# Fitting an antibody to the acidic loops of a halocyanin domain

The site on this halocyanin domain-containing protein from Halobacteria posed a mixed chemical problem. Its loops and a short helix placed acidic side chains, which are costly to strip of water, beside nonpolar ones that benefit from burial.

Target sequence: MYKTITSGRGNDYGNENETFDGWLDDVNNYTGVVDKMDVEQPEVVVGAEGNRGSFAFEPAAIKVSRGTTVKWVWTGEGGYHNVVDEGSSFESDLVQEEGSTFTHTFDSSGVYKYACTPHEALGMKGVIVVE

Starting antibody Fv: VH: QVQLQESGPGLVKPSETLSLTCTVSGFSVSDPWWSWIRQPPGKGLEWIGYIFDGIPITFHSPLKSRVTISVDTSKNQFSLKLSSVTAADTAVYYCAKVQQLRSESGTRNYVVVYWGQGTLVTVSS VL: DIQMTQSPSSLSASVGDRVTITCRASENIYNGLAWYQQKQGKAPKLLLYAASSLYDGVPSRFSGSGSGTDYTLTISSLQPEDFATYFCQHERRFPLTFGQGTKLEIK

All structures, and all judgments of whether a substitution helped, hurt or preserved binding, were computed rather than measured. Antibody residues carry H: or L: for the heavy or light chain and are numbered sequentially along each, while target residues have no prefix. Each design was made from the template, the best design up to that point.

## The heavy-chain CDR3 and the aromatics near T117

The first design carried H:Q100->K, replacing a glutamine that grazed L94. It ranked far worse, and the complex could not be modelled reliably. That faint contact did not explain the loss, though the position may have been unable to accommodate a longer, charged side chain.

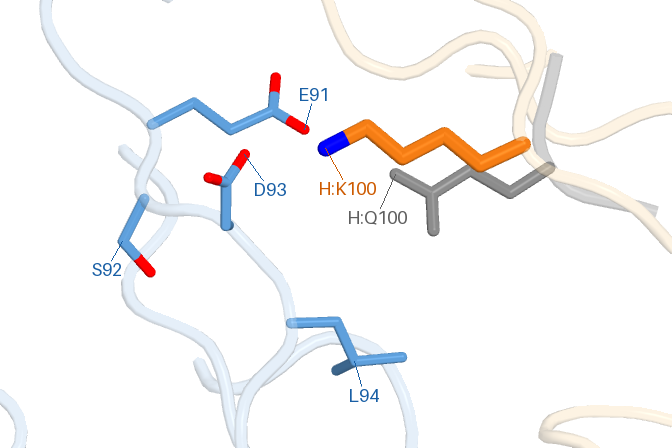
H:Q100->K is shown with the old side chain in gray, the new one in orange, and target residues E91, S92, D93 and L94 in blue. The close-ups each come from a single predicted structure, whose polar contacts are dashed; a bond that most other predictions lack is treated as absent in the text.

H:W33->F/L:F94->Y altered a tryptophan lying against T117 and P118 and a phenylalanine resting on T117. The predicted effect was negative. No dependable binding arrangement emerged, and the effects of the smaller ring and the added hydroxyl could not be separated.

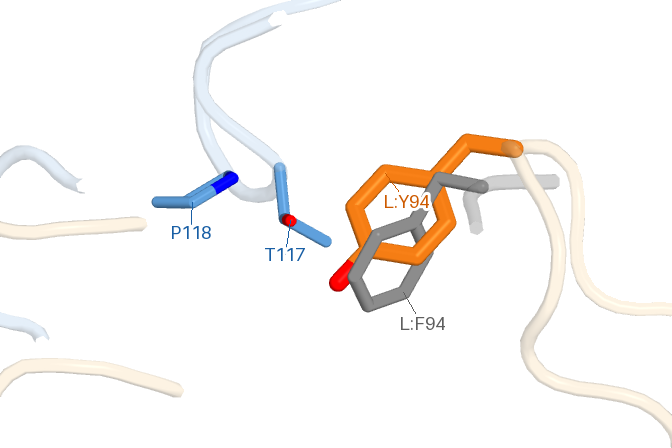
L:F94->Y is shown beside T117 and P118.

H:R108->H replaced an arginine that formed a salt bridge with D93. This design ranked better and became the template. The histidine lay against E91 and D93 and hydrogen-bonded to both, with a backbone hydrogen bond to E91 as well. A compact polar ring apparently fitted this acidic loop well enough to offset the lost bond between L:Y30 and the G87 backbone.

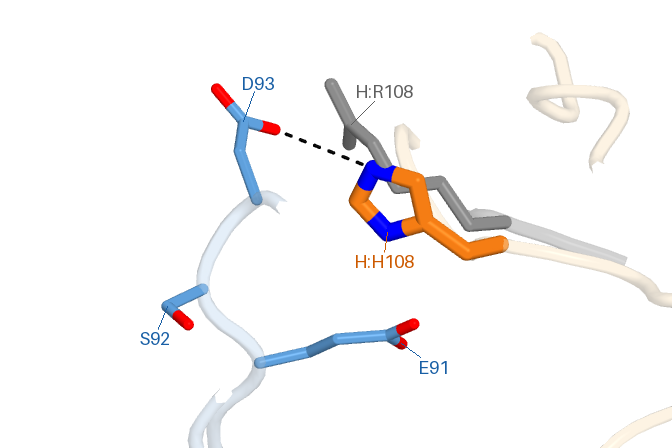
H:R108->H is shown with E91, S92 and D93.

H:S103->D/H:H108->R changed a serine with no lasting target contact and returned the histidine at E91 and D93 to arginine. It was predicted to bind far worse. The arginine formed salt bridges with both acids, but L:R92 lost its own with E91, and L:E27 came near the like-charged E86. The aspartate found no partner. Competition for E91 and added negative charge may both have contributed.

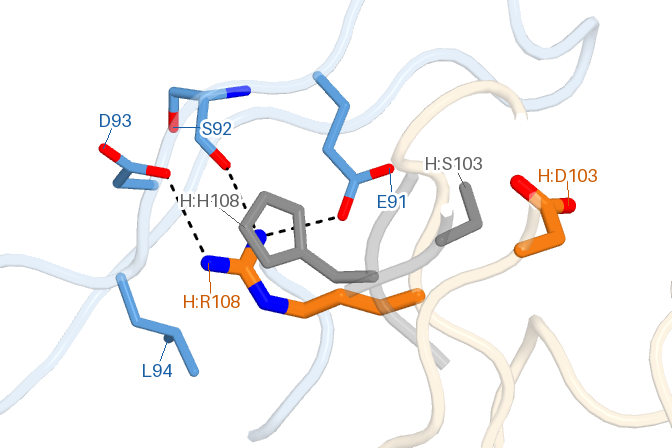
H:H108->R and H:S103->D are shown with the stretch from E91 to L94.

L:F94->Y, on its own, added a hydroxyl to the ring resting on T117. The predicted effect was strongly negative. Tyrosine only brushed T117 and E120, while L:R92 exchanged its E91 salt bridge for a hydrogen bond to the D85 backbone. The hydroxyl probably kept the ring from seating closely.

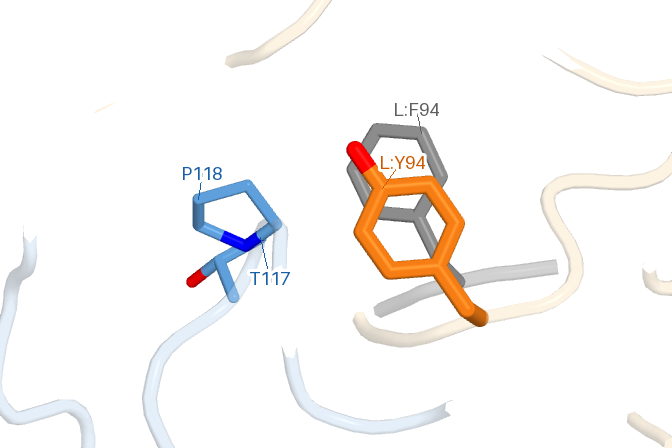
L:F94->Y is drawn against T117 and P118.

## The helix edge and the charged rim

In H:I57->L/H:T107->I, both original residues made only glancing contacts, the isoleucine with P118, H119 and A121 and the threonine with E91. The design ranked worse. Leucine settled against L122, and the new isoleucine skimmed S88 and E91. A nonpolar group beside an acid may have been costly, but neither substitution was tested alone.

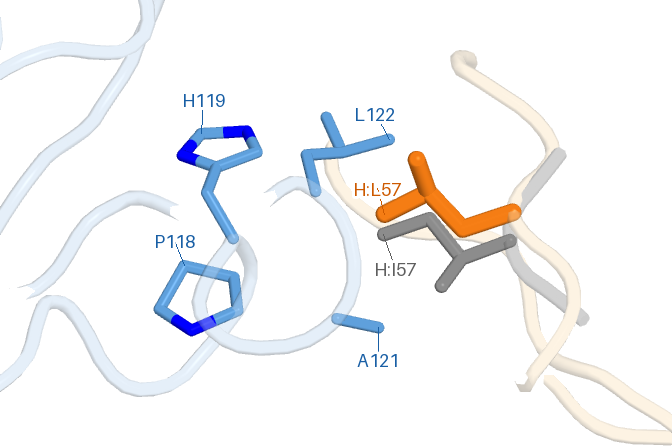
H:I57->L is shown with P118, H119, A121 and L122.

H:I57->S put a small polar residue in place of that same loosely touching isoleucine. Binding was predicted to be worse. Serine kept only a faint contact with A121, suggesting that even light nonpolar coverage of the helix edge had some value.

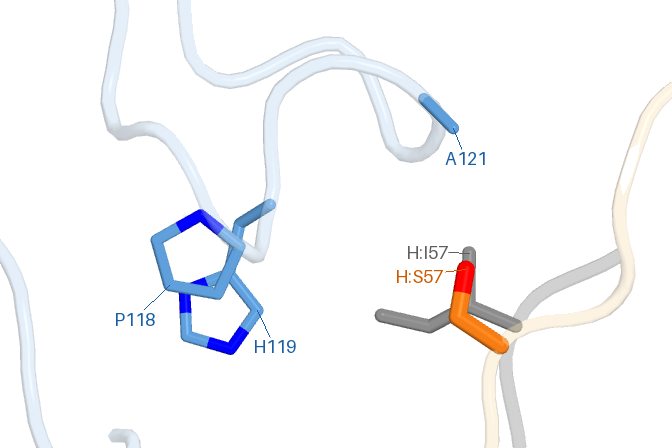
H:I57->S is shown near P118, H119 and A121.

H:R102->N/H:Y110->R replaced an arginine paired with D93 and a tyrosine lying on T117. It ranked far worse, with no trustworthy model of the complex. Losing either the salt bridge or the aromatic contact could have been responsible.

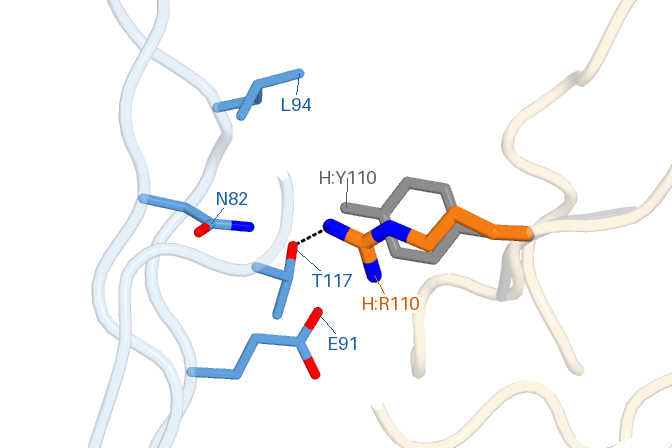
H:Y110->R is shown among N82, E91, L94 and T117.

L:R92->S/L:F94->Y changed an arginine that hydrogen-bonded to S88 and paired with E91, along with the ring on T117. The predicted effect was strongly negative, and the antibody could not be placed with confidence. Since the tyrosine had been damaging alone, the cost of losing the arginine remained unknown.

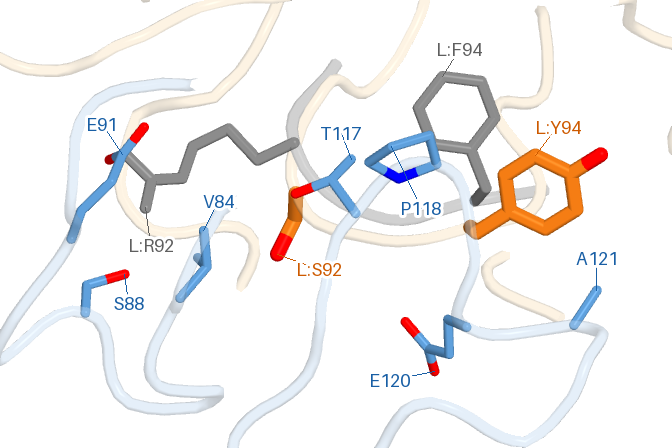
L:R92->S and L:F94->Y are shown with target residues including S88, E91, T117 and P118.

H:I57->M/L:R93->Q altered the isoleucine skimming the helix edge and an arginine salt-bridged to E86. This design was predicted to bind far worse. Methionine reached H119 and L122, whereas glutamine scarcely met E86. The lost charge pair was a plausible cause, although methionine could have contributed.

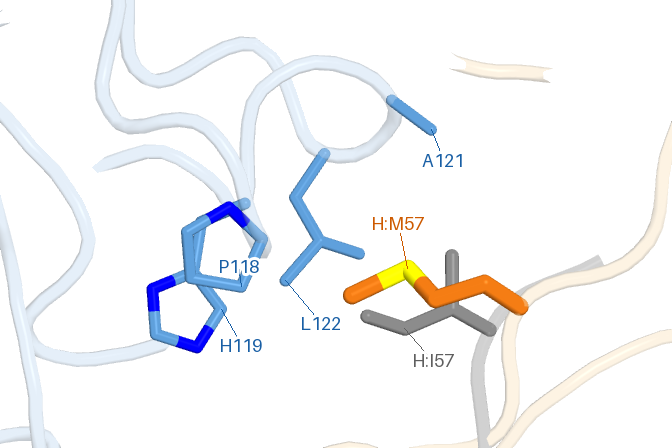
H:I57->M is shown with P118, H119, A121 and L122.

H:I55->D/L:R93->K replaced an isoleucine that grazed F55 and, again, the arginine paired with E86. It ranked worse. Lysine formed salt bridges with E86 and E120, but aspartate made no lasting contact. Elsewhere, H:D53 came against Y80 and H:H108 lost its packing with D93. Because the positive charge survived, suspicion fell on adding an acid near an acidic target, though that change was not isolated.

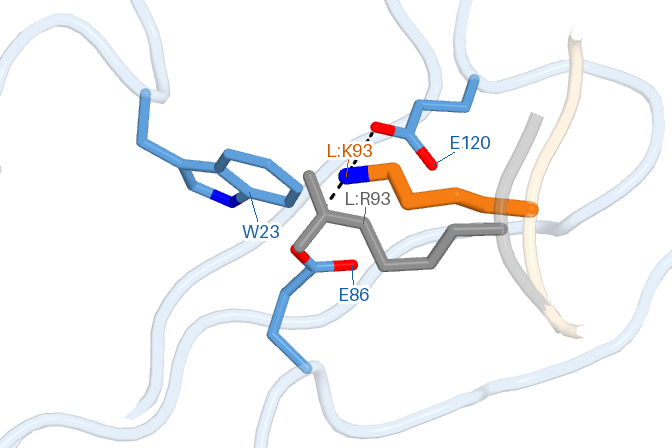
L:R93->K is shown with W23, E86 and E120.

## The surface around L94, T117 and P118

H:Y110->P exchanged the tyrosine on T117 for proline. The predicted effect was strongly negative. Proline held no contact with the target and the antibody shifted, separating H:W33 from P118 and costing H:H108 its hydrogen bond and packing with D93. Removing the aromatic ring while constraining the backbone probably disturbed the wider loop.

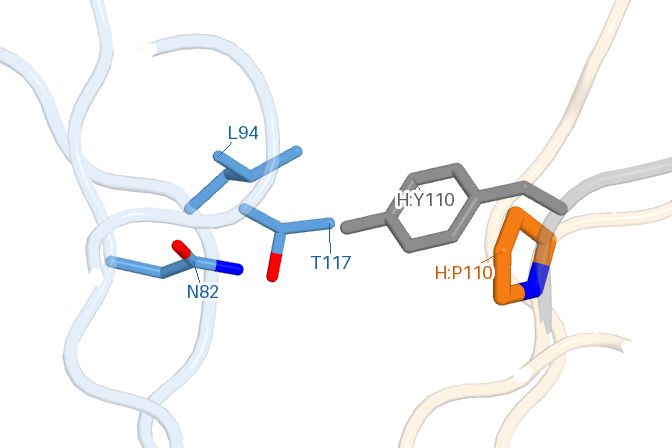
H:Y110->P is shown with N82, L94 and T117.

H:W33->F/H:E104->S changed the tryptophan lying on P118 and a glutamate with no lasting target contact. The design ranked better, and both substitutions entered the template. Neither new residue touched the target consistently, but L:F94 gained contact with P118. The smaller ring may have made room for it, or removing a negative charge may have eased long-range repulsion. Neither substitution could be credited alone.

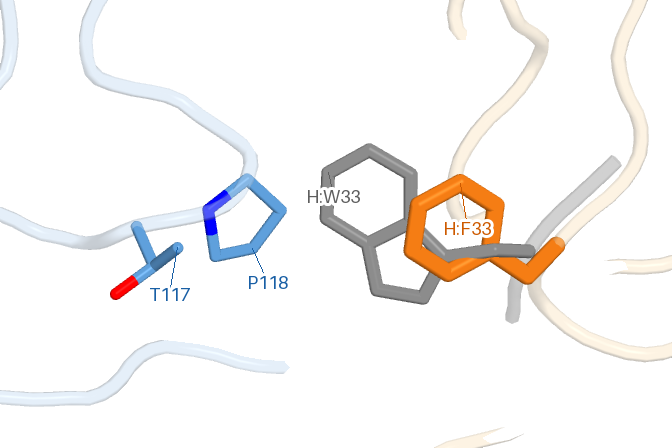
H:W33->F is shown beside T117 and P118.

H:F52->I replaced a ring that contacted Y80, L94, P118 and H119. Binding was predicted to be far worse. Isoleucine retained only P118, H:Y50 lost its hydrogen bond to the P118 backbone, and L:F94 lost its packing against T117. New contacts from H:F33 to L94 and P118, and from H:D53 to H119, did not compensate. Spanning this patch seemed to require a broad, flat side chain.

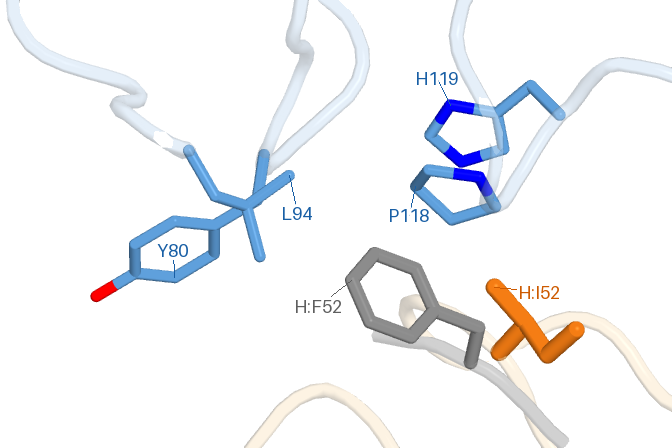
H:F52->I is shown among Y80, L94, P118 and H119.

H:Q100->V/H:R102->H changed the glutamine grazing L94 and the arginine paired with D93. It ranked about the same, so the template was kept. Valine still brushed L94, histidine made no lasting contact, and H:Y110 gained a hydrogen bond to N82. The salt bridge was thus either of modest value or offset by other changes.

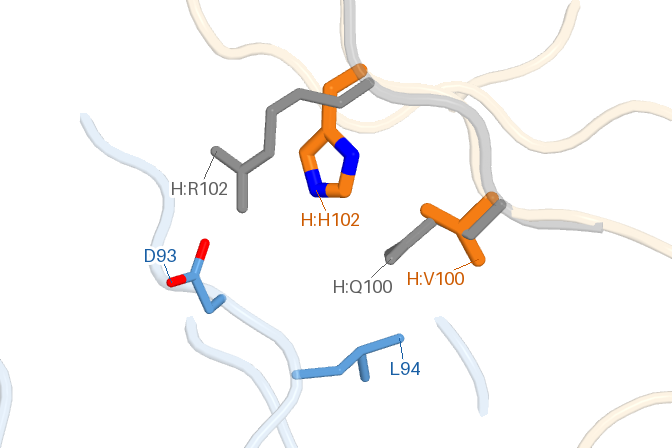
H:R102->H and H:Q100->V are shown with D93 and L94.

L:F94->Y was then made in this template, where the phenylalanine covered both T117 and P118. It ranked far worse and gave no reliable bound structure. Even with the smaller ring at H:33, the hydroxyl appeared not to fit.

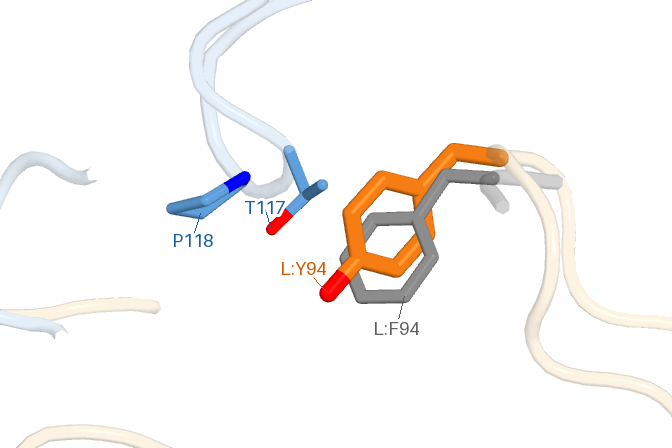
L:F94->Y is shown next to T117 and P118.

## The interface as a whole

The best design overall carried H:W33->F/H:E104->S/H:R108->H. It ranked far better than the starting antibody, and its interface was predicted with moderate confidence.

Final sequence: VH: QVQLQESGPGLVKPSETLSLTCTVSGFSVSDPFWSWIRQPPGKGLEWIGYIFDGIPITFHSPLKSRVTISVDTSKNQFSLKLSSVTAADTAVYYCAKVQQLRSSSGTHNYVVVYWGQGTLVTVSS VL: DIQMTQSPSSLSASVGDRVTITCRASENIYNGLAWYQQKQGKAPKLLLYAASSLYDGVPSRFSGSGSGTDYTLTISSLQPEDFATYFCQHERRFPLTFGQGTKLEIK

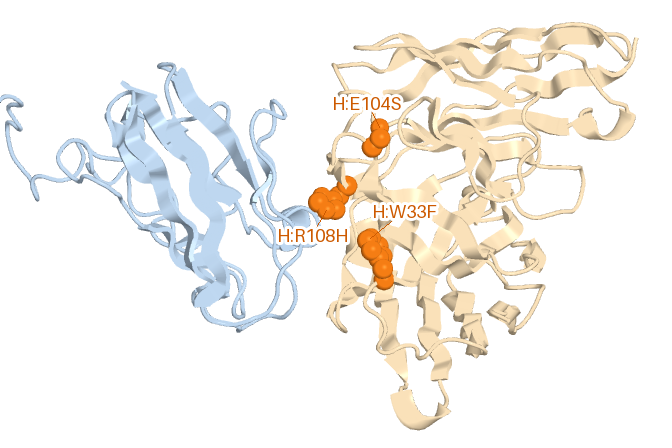
The final complex is shown with the target in pale blue, the binder in pale orange, and side chains that differ from the start as orange spheres.

The predictions favored an aromatic center, with H:F52 across Y80, L94, P118 and H119, H:Y110 on T117, and L:F94 on T117 and P118. Around it, H:Y50 and H:D53 hydrogen-bonded to the target backbone, and the nonpolar H:I57 covered L122.

Along the acidic rim, they favored histidine over arginine at H:108, against E91 and D93. The best design also kept positive charges at L:R92 for E91 and L:R93 for E86 and E120, though neither was tested alone, while H:R102 appeared more replaceable. Phenylalanine at H:33 and serine at H:104 were favored as a pair.

The clearest things to avoid were tyrosine at L:94, lysine at H:100, isoleucine at H:52 and proline at H:110, with a smaller predicted penalty for serine at H:57. Both designs that added an acid also lost ground, although each carried a second substitution. Overall, the predictions favored closely seated rings in the center and well-placed hydrogen-bonding or positive partners for the surrounding acids.